# Substitution analysis of a nanobody against ribosomal protein uL18c

The target was large ribosomal subunit protein uL18c from Gracilaria tenuistipitata var. liui.

Target sequence: MKKKIRGTKNRPRLCVFRSNKHIYAQIIDDTNNKIIATSSTLVILSEQNKKISNDCHAAHKIGQNIAQKSKALGIKKVIFDRQNKIYHGRIKALAEAVREEGIEF

Starting nanobody, numbered sequentially rather than by an antibody scheme: EVQLLESGGGEVQPGGSLRLSCAASGFTNDNYIDSWYRQAPGKQREWVSVILPFDFTEYAESVKGRFTISRDNAKNTLYLQMSSLRAEDTAVYYCAKEELGDLDYDDDHKEYWGQGTLVTVKP

All structures and binding effects were model predictions, and experiments might show otherwise.

## 1. F54->V/E99->D

The mutant F54->V/E99->D was predicted to bind probably worse than the starting design, which remained the template, the best design so far. In CDR2, F54 had rested against target I28 and I35, whereas the smaller valine only grazed target N33 and I35. CDR3 position 99 stayed marginal with either acid. Reduced hydrophobic coverage was a plausible cause, although neither substitution was tested alone.

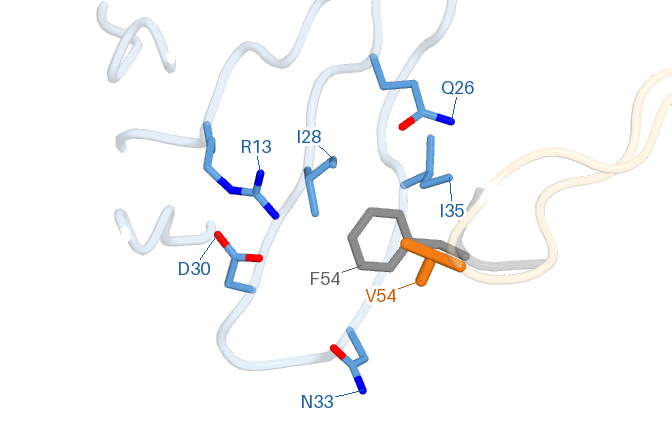
F54->V near target I28, N33 and I35, with the old side chain in gray, the new one in orange and target residues in blue. Each close-up shows one of several predicted models, with close polar atoms joined by dashes; a bond that most other predictions lack is treated as absent in the text.

## 2. P53->L/F54->L/L100->Q/D106->P

Together, P53->L/F54->L/L100->Q/D106->P were predicted to be neutral and were not retained. Binder position 53 lost its packing against target F17 and its backbone hydrogen bond to target Q26, while binder L54 lay along target N33, K34 and I35. In CDR3, Q100 still met target F17, and P106 made no stable contact. New contacts, including binder I33 against target F17, may have offset the losses.

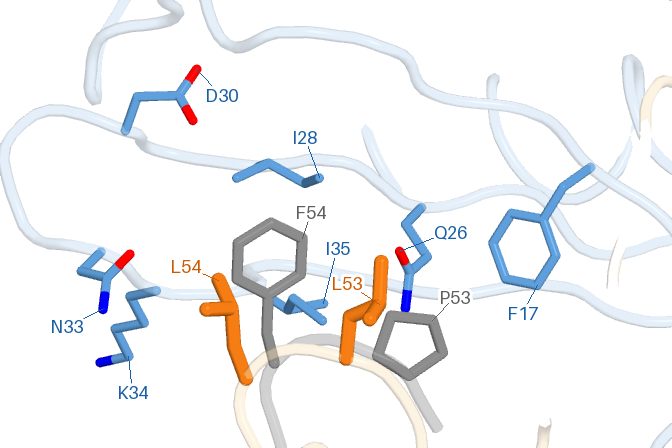
F54->L and P53->L beside target F17, Q26, I28 and I35.

## 3. E98->Y/Y105->W

The mutant E98->Y/Y105->W matched the template in silico and was set aside. Both CDR3 positions had been peripheral. Y98 now packed against target S19 and K21, and the W105 backbone hydrogen-bonded to target R18 and R90. However, binder L103 lost its backbone bond to target R18 and binder F54 left target I35, suggesting an exchange of contacts with little net benefit.

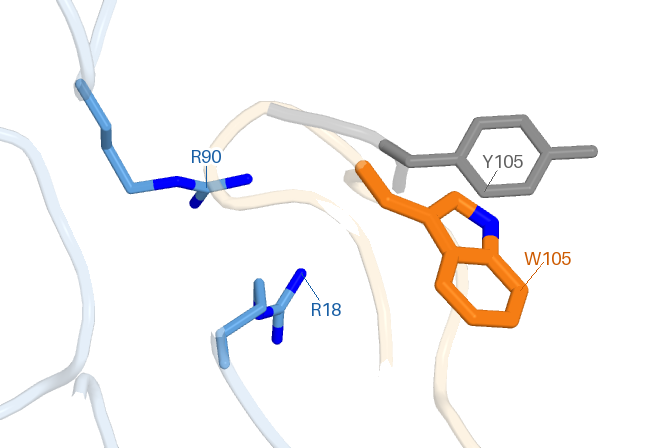
Y105->W with target R18 and R90.

## 4. E58->H/L103->E/D104->Y/E111->S

The combination E58->H/L103->E/D104->Y/E111->S was predicted to be deleterious and was discarded. In CDR3, L103 had nestled among the hydrophobic target residues V16, I23 and I91. Glutamate abandoned these for salt bridges with target R18 and R90, while binder Y104 lost the aspartate's hydrogen bonds to the backbone of target R90 and I91.

Binder H58 also gave up a hydrogen bond to target T38, and binder S111 a salt bridge with target K21. The new charge pairs apparently could not compensate for these combined losses.

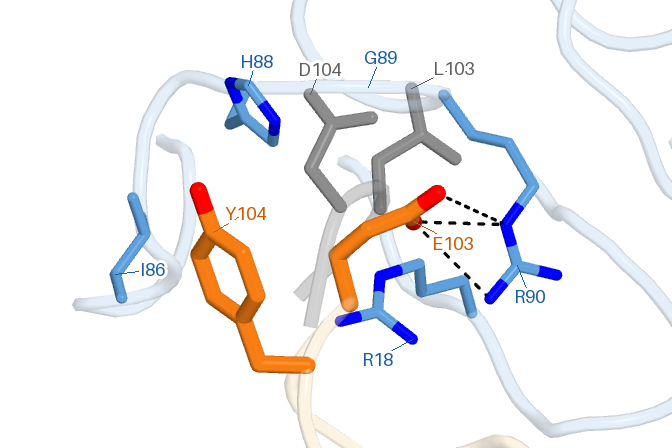
L103->E and D104->Y near target R18, H88 and R90, with the old binder superimposed on the new pose.

## 5. D106->W/E111->H

With D106->W/E111->H, the nanobody probably underperformed in silico, and the template was kept. Despite its bulk, tryptophan at CDR3 position 106 only brushed target R18, as aspartate had. Histidine at binder position 111 removed the salt bridge to target K21, so the mutant appeared to surrender a charge pair for little return.

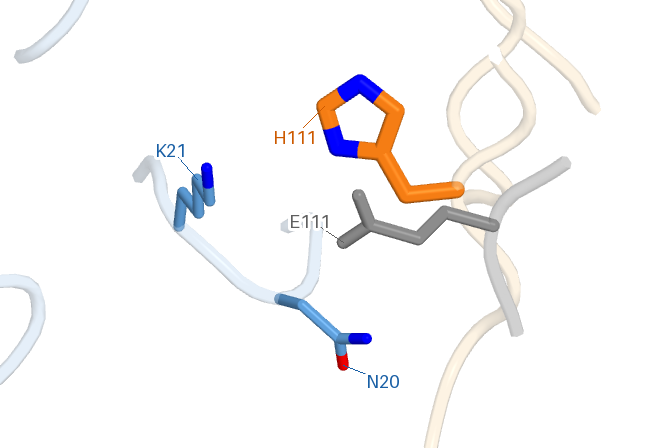
E111->H next to target N20 and K21.

## 6. D102->Y/L103->W

The pair D102->Y/L103->W was predicted to be deleterious, with some uncertainty, and was not adopted. In an altered CDR3 pose, Y102 reached target C15, F17 and Q83, and W103 spread across target F80 to Q83, K85 and Y87. The tryptophan still touched target V16 and I91 but lost the leucine's contacts with target R18, I23 and R90. It may have been too large for the original site, and its broader contact brought no advantage.

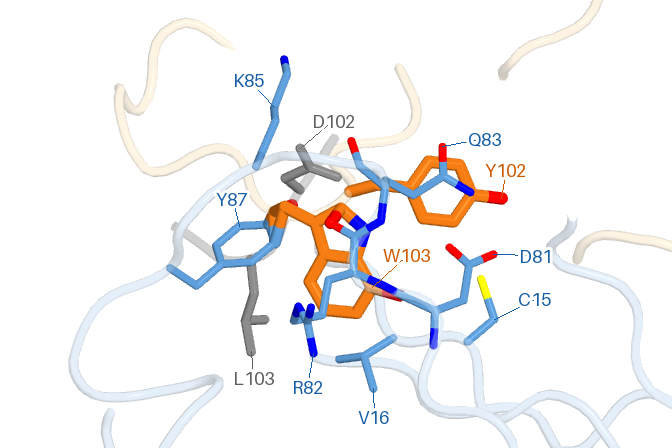
L103->W and D102->Y among target V16, D81, R82, K85 and Y87, with the old binder overlaid on the new pose.

## 7. L52->D/E58->L

The mutant L52->D/E58->L was predicted to bind far worse and was rejected. In the template's CDR2, L52 had packed against target Y24, while E58 had hydrogen-bonded to target T38 and touched target V43. The mutant could not be placed reliably, so its contacts were unknown. Putting a charge against an aromatic surface and removing a hydrogen-bonding group could each have been costly.

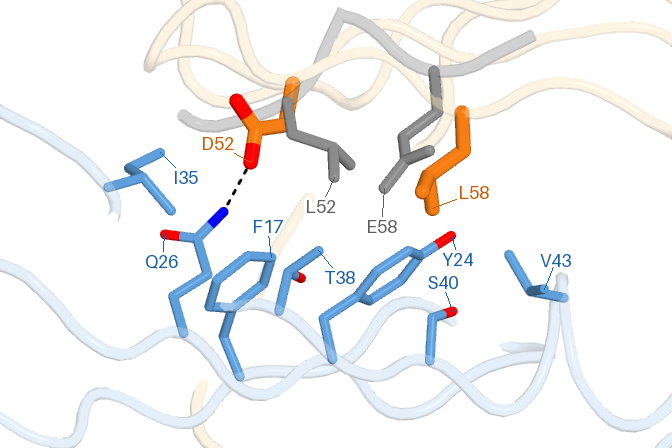
E58->L and L52->D with target Y24, T38 and V43.

## 8. F56->W/Y105->Q

The mutant F56->W/Y105->Q outperformed the template in silico and replaced it. In CDR2, W56 covered target I35 and T38, as phenylalanine had. In CDR3, Y105 had only skimmed target R18, whereas the Q105 backbone hydrogen-bonded to target R18 and R90, and binder L103 released its own bond to R18. Because W105 had made the same bonds in neutral mutant 3, they did not by themselves explain the gain.

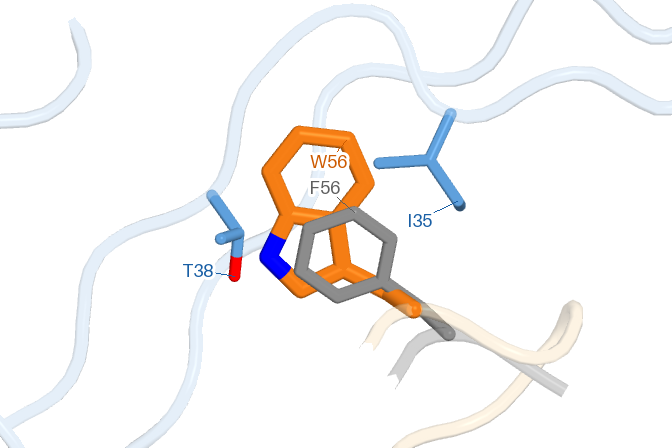
F56->W against target I35 and T38.

## 9. I33->V/W56->Y/E98->V

Introducing I33->V/W56->Y/E98->V gave a mutant predicted to bind worse than the new template, which was retained. In CDR1, V33 still met target Y24. Binder Y56 still covered target I35 and T38, and binder position 98 remained peripheral. Framework W47 lost contact with target S46, but other contacts were gained, leaving no clear structural explanation.

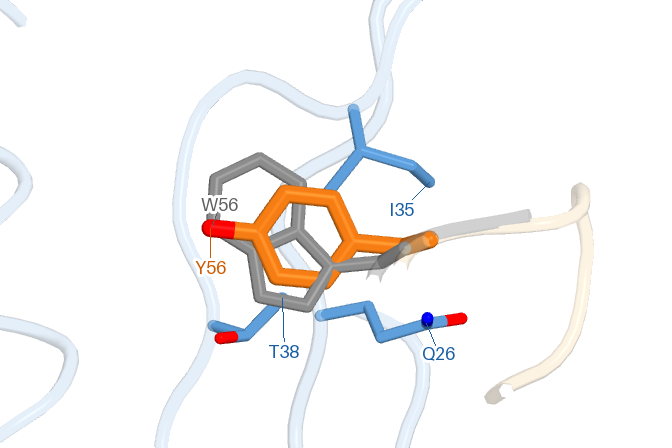
W56->Y near target Q26, I35 and T38.

## 10. W56->H/H109->D

The substitutions W56->H/H109->D were predicted to be slightly beneficial and were carried forward. The smaller ring at binder position 56 preserved packing against target I35 and T38. In CDR3, H109 had hydrogen-bonded to target R18 and N20, whereas D109 formed a salt bridge with the arginine and rested against the asparagine. An acid plausibly suited this basic stretch of the target, although its effect was not isolated.

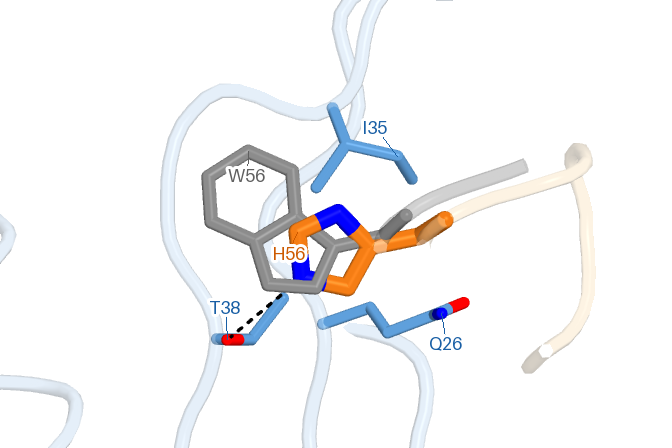
W56->H alongside target Q26, I35 and T38.

## 11. H56->F/L100->K/L103->I/D109->P

The mutant H56->F/L100->K/L103->I/D109->P was predicted to bind slightly better and became the template. Binder F56 restored the original ring over target I35 and T38, and binder K100 kept the contact with target F17, presumably through its aliphatic stem. Binder I103 stayed among target V16, I23 and I91 and retained the backbone bond to target R90, but no longer packed against target R18.

Binder P109 traded the salt bridge for packing against target R18 and S19, so that charge pair was dispensable here. Proline and the branched isoleucine may have stiffened CDR3, but no single substitution could be credited.

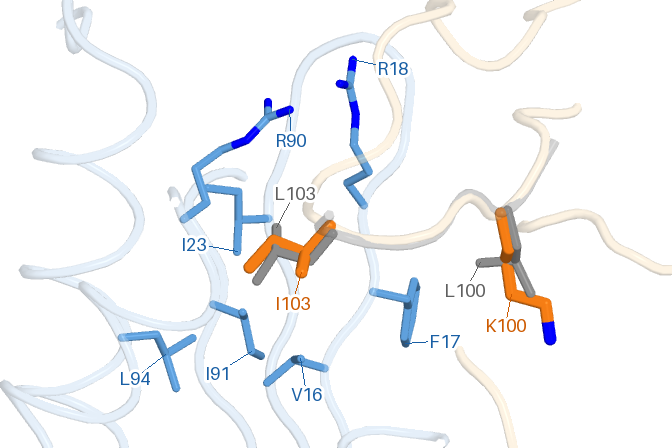
L103->I and L100->K with target V16, F17, I23, R90 and I91.

## 12. L52->Y/Q105->F/E111->L

The set L52->Y/Q105->F/E111->L was predicted to be neutral, leaving the template unchanged. Binder Y52 maintained packing against target Y24, and binder F105 kept the backbone bond to target R18 but not to R90. Binder L111 lost both the hydrogen bond to target N20 and the salt bridge with target K21. A new hydrogen bond from binder E98 to target S19 may have partly compensated.

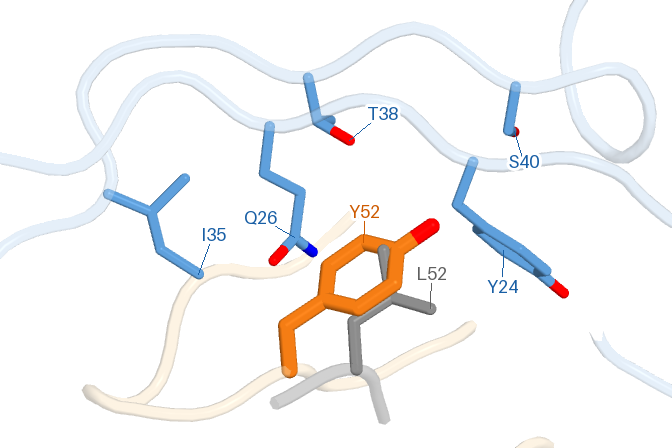
L52->Y beside target Y24, Q26 and T38.

## 13. K100->L/E111->D

The mutant K100->L/E111->D underperformed in silico and was dropped. Leucine at binder position 100 met target F17 just as lysine had. Binder D111 kept the charge of glutamate but, being one methylene shorter, scarcely reached target N20 and K21. The lost polar contacts may have contributed, although mutant 12 had tolerated their loss in a different context.

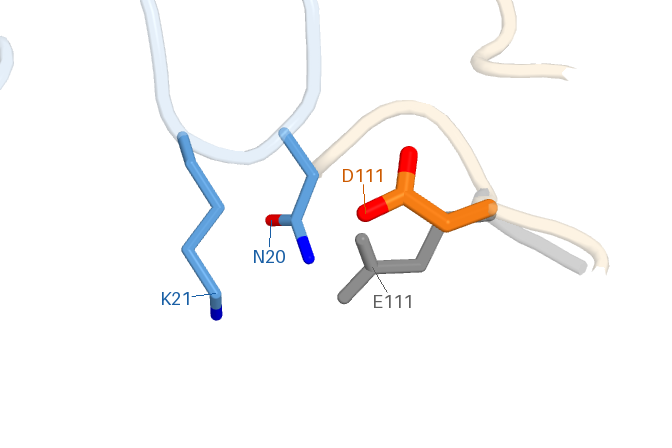
E111->D near target N20 and K21.

## 14. F56->Y/E98->I/Q105->S

With F56->Y/E98->I/Q105->S, the nanobody was predicted to bind about as well as the template, which stayed in place. Binder Y56 preserved the packing against target I35 and T38, and binder position 98 still only grazed target S19. Binder S105 kept the backbone bond to target R18 while losing that to R90. Reliance on the main chain could explain why position 105 accepted such different side chains.

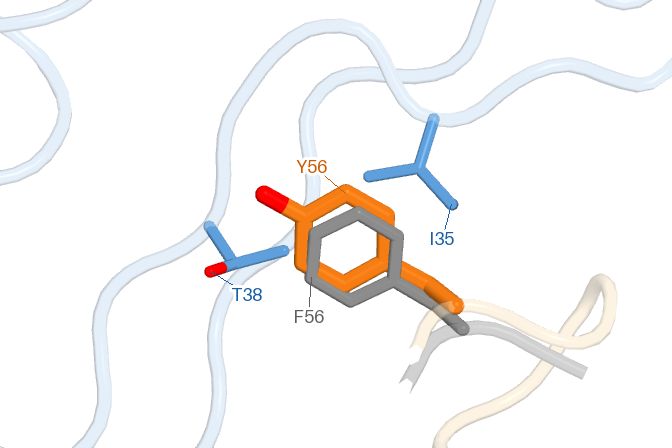
F56->Y with target I35 and T38.

## 15. L52->F/F54->L/I103->L/E111->D

The mutant L52->F/F54->L/I103->L/E111->D performed on a par with the template in silico and was not kept. In CDR2, F52 added target F17 and T38 to the existing Y24 contact, while L54 exchanged target I28 for N33 and K34. Binder L103 occupied the same site as isoleucine and also touched target F17. Binder D111 again fell short of bonding to target N20 and K21, a loss that the added packing may have balanced.

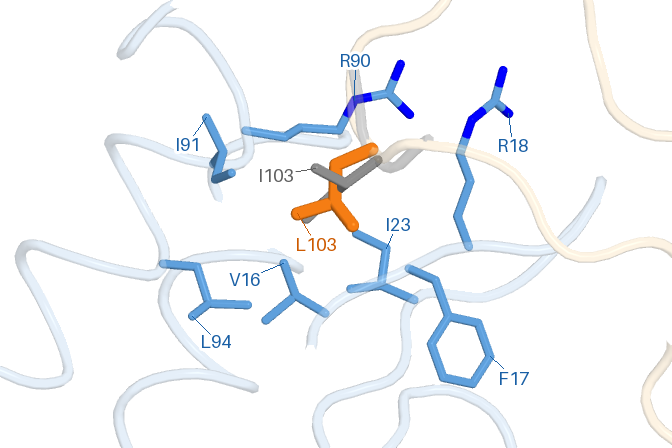
I103->L among target V16, F17, I23, R90 and I91.

## 16. L52->F/D102->W/D104->E

The combination L52->F/D102->W/D104->E slightly outperformed the template in silico and was adopted. Binder F52 reached target T38 as well as Y24, and binder W102 lay against target K85, as aspartate had. Binder E104 preserved the salt bridge with target R90 and the hydrogen bonds to the backbone of target R90 and I91, while adding contact with target H88. Extra packing around an intact polar anchor was a plausible basis for the small joint gain.

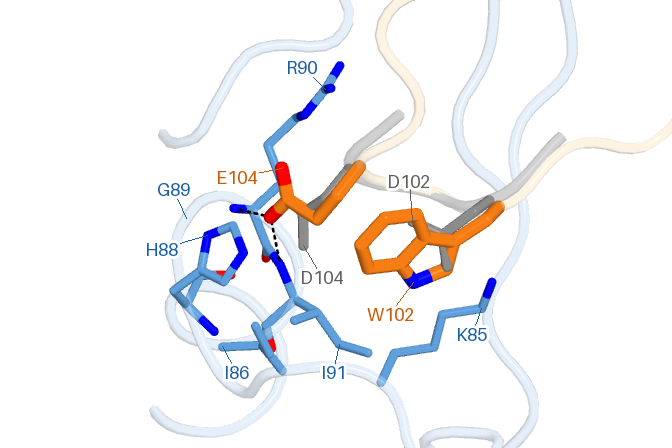
D104->E and D102->W near target K85, H88, R90 and I91.

## Final design and predicted preferences of the target

Mutant 16 was the best design overall. It carried L52->F/L100->K/D102->W/L103->I/D104->E/Y105->Q/H109->P relative to the starting nanobody and was predicted to bind far better than it, with a confidently modelled interface.

Final sequence: EVQLLESGGGEVQPGGSLRLSCAASGFTNDNYIDSWYRQAPGKQREWVSVIFPFDFTEYAESVKGRFTISRDNAKNTLYLQMSSLRAEDTAVYYCAKEEKGWIEQDDDPKEYWGQGTLVTVKP

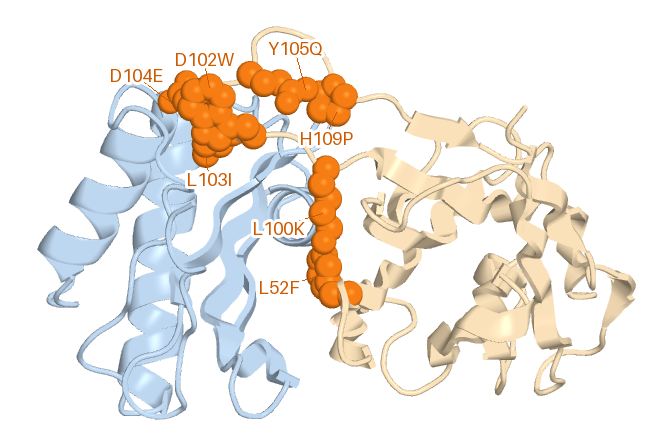
The final complex, with the target in pale blue, the binder in pale orange and side chains differing from the start as orange spheres.

Because substitutions always came in groups, preferences at individual positions were inferred. In CDR3, the predictions favored isoleucine or leucine at 103, against target V16 and I91, followed by an acid at 104 bonding to the target backbone where the helix began at R90. The main chain of binder G101 and position 105 held target R18. The best design also placed binder K100 on target F17, W102 on target K85 and P109 on target R18 and S19. At binder position 111, only glutamate among the residues tried bridged to target K21, and no mutant replacing it improved.

Outside CDR3, the predictions favored hydrophobic cover for the target's strands: leucine or an aromatic residue at binder position 52 against target Y24, phenylalanine or leucine at 54 against target I35, and a ring at 56 over target I35 and T38. Binder I33 on target F17 and Y24, E58 on target T38 and V43, and W47 and V50 on target L42 extended this surface. The predictions disfavored mutants carrying valine at binder position 54, glutamate or tryptophan at 103 and, most strongly, aspartate at 52 combined with leucine at 58.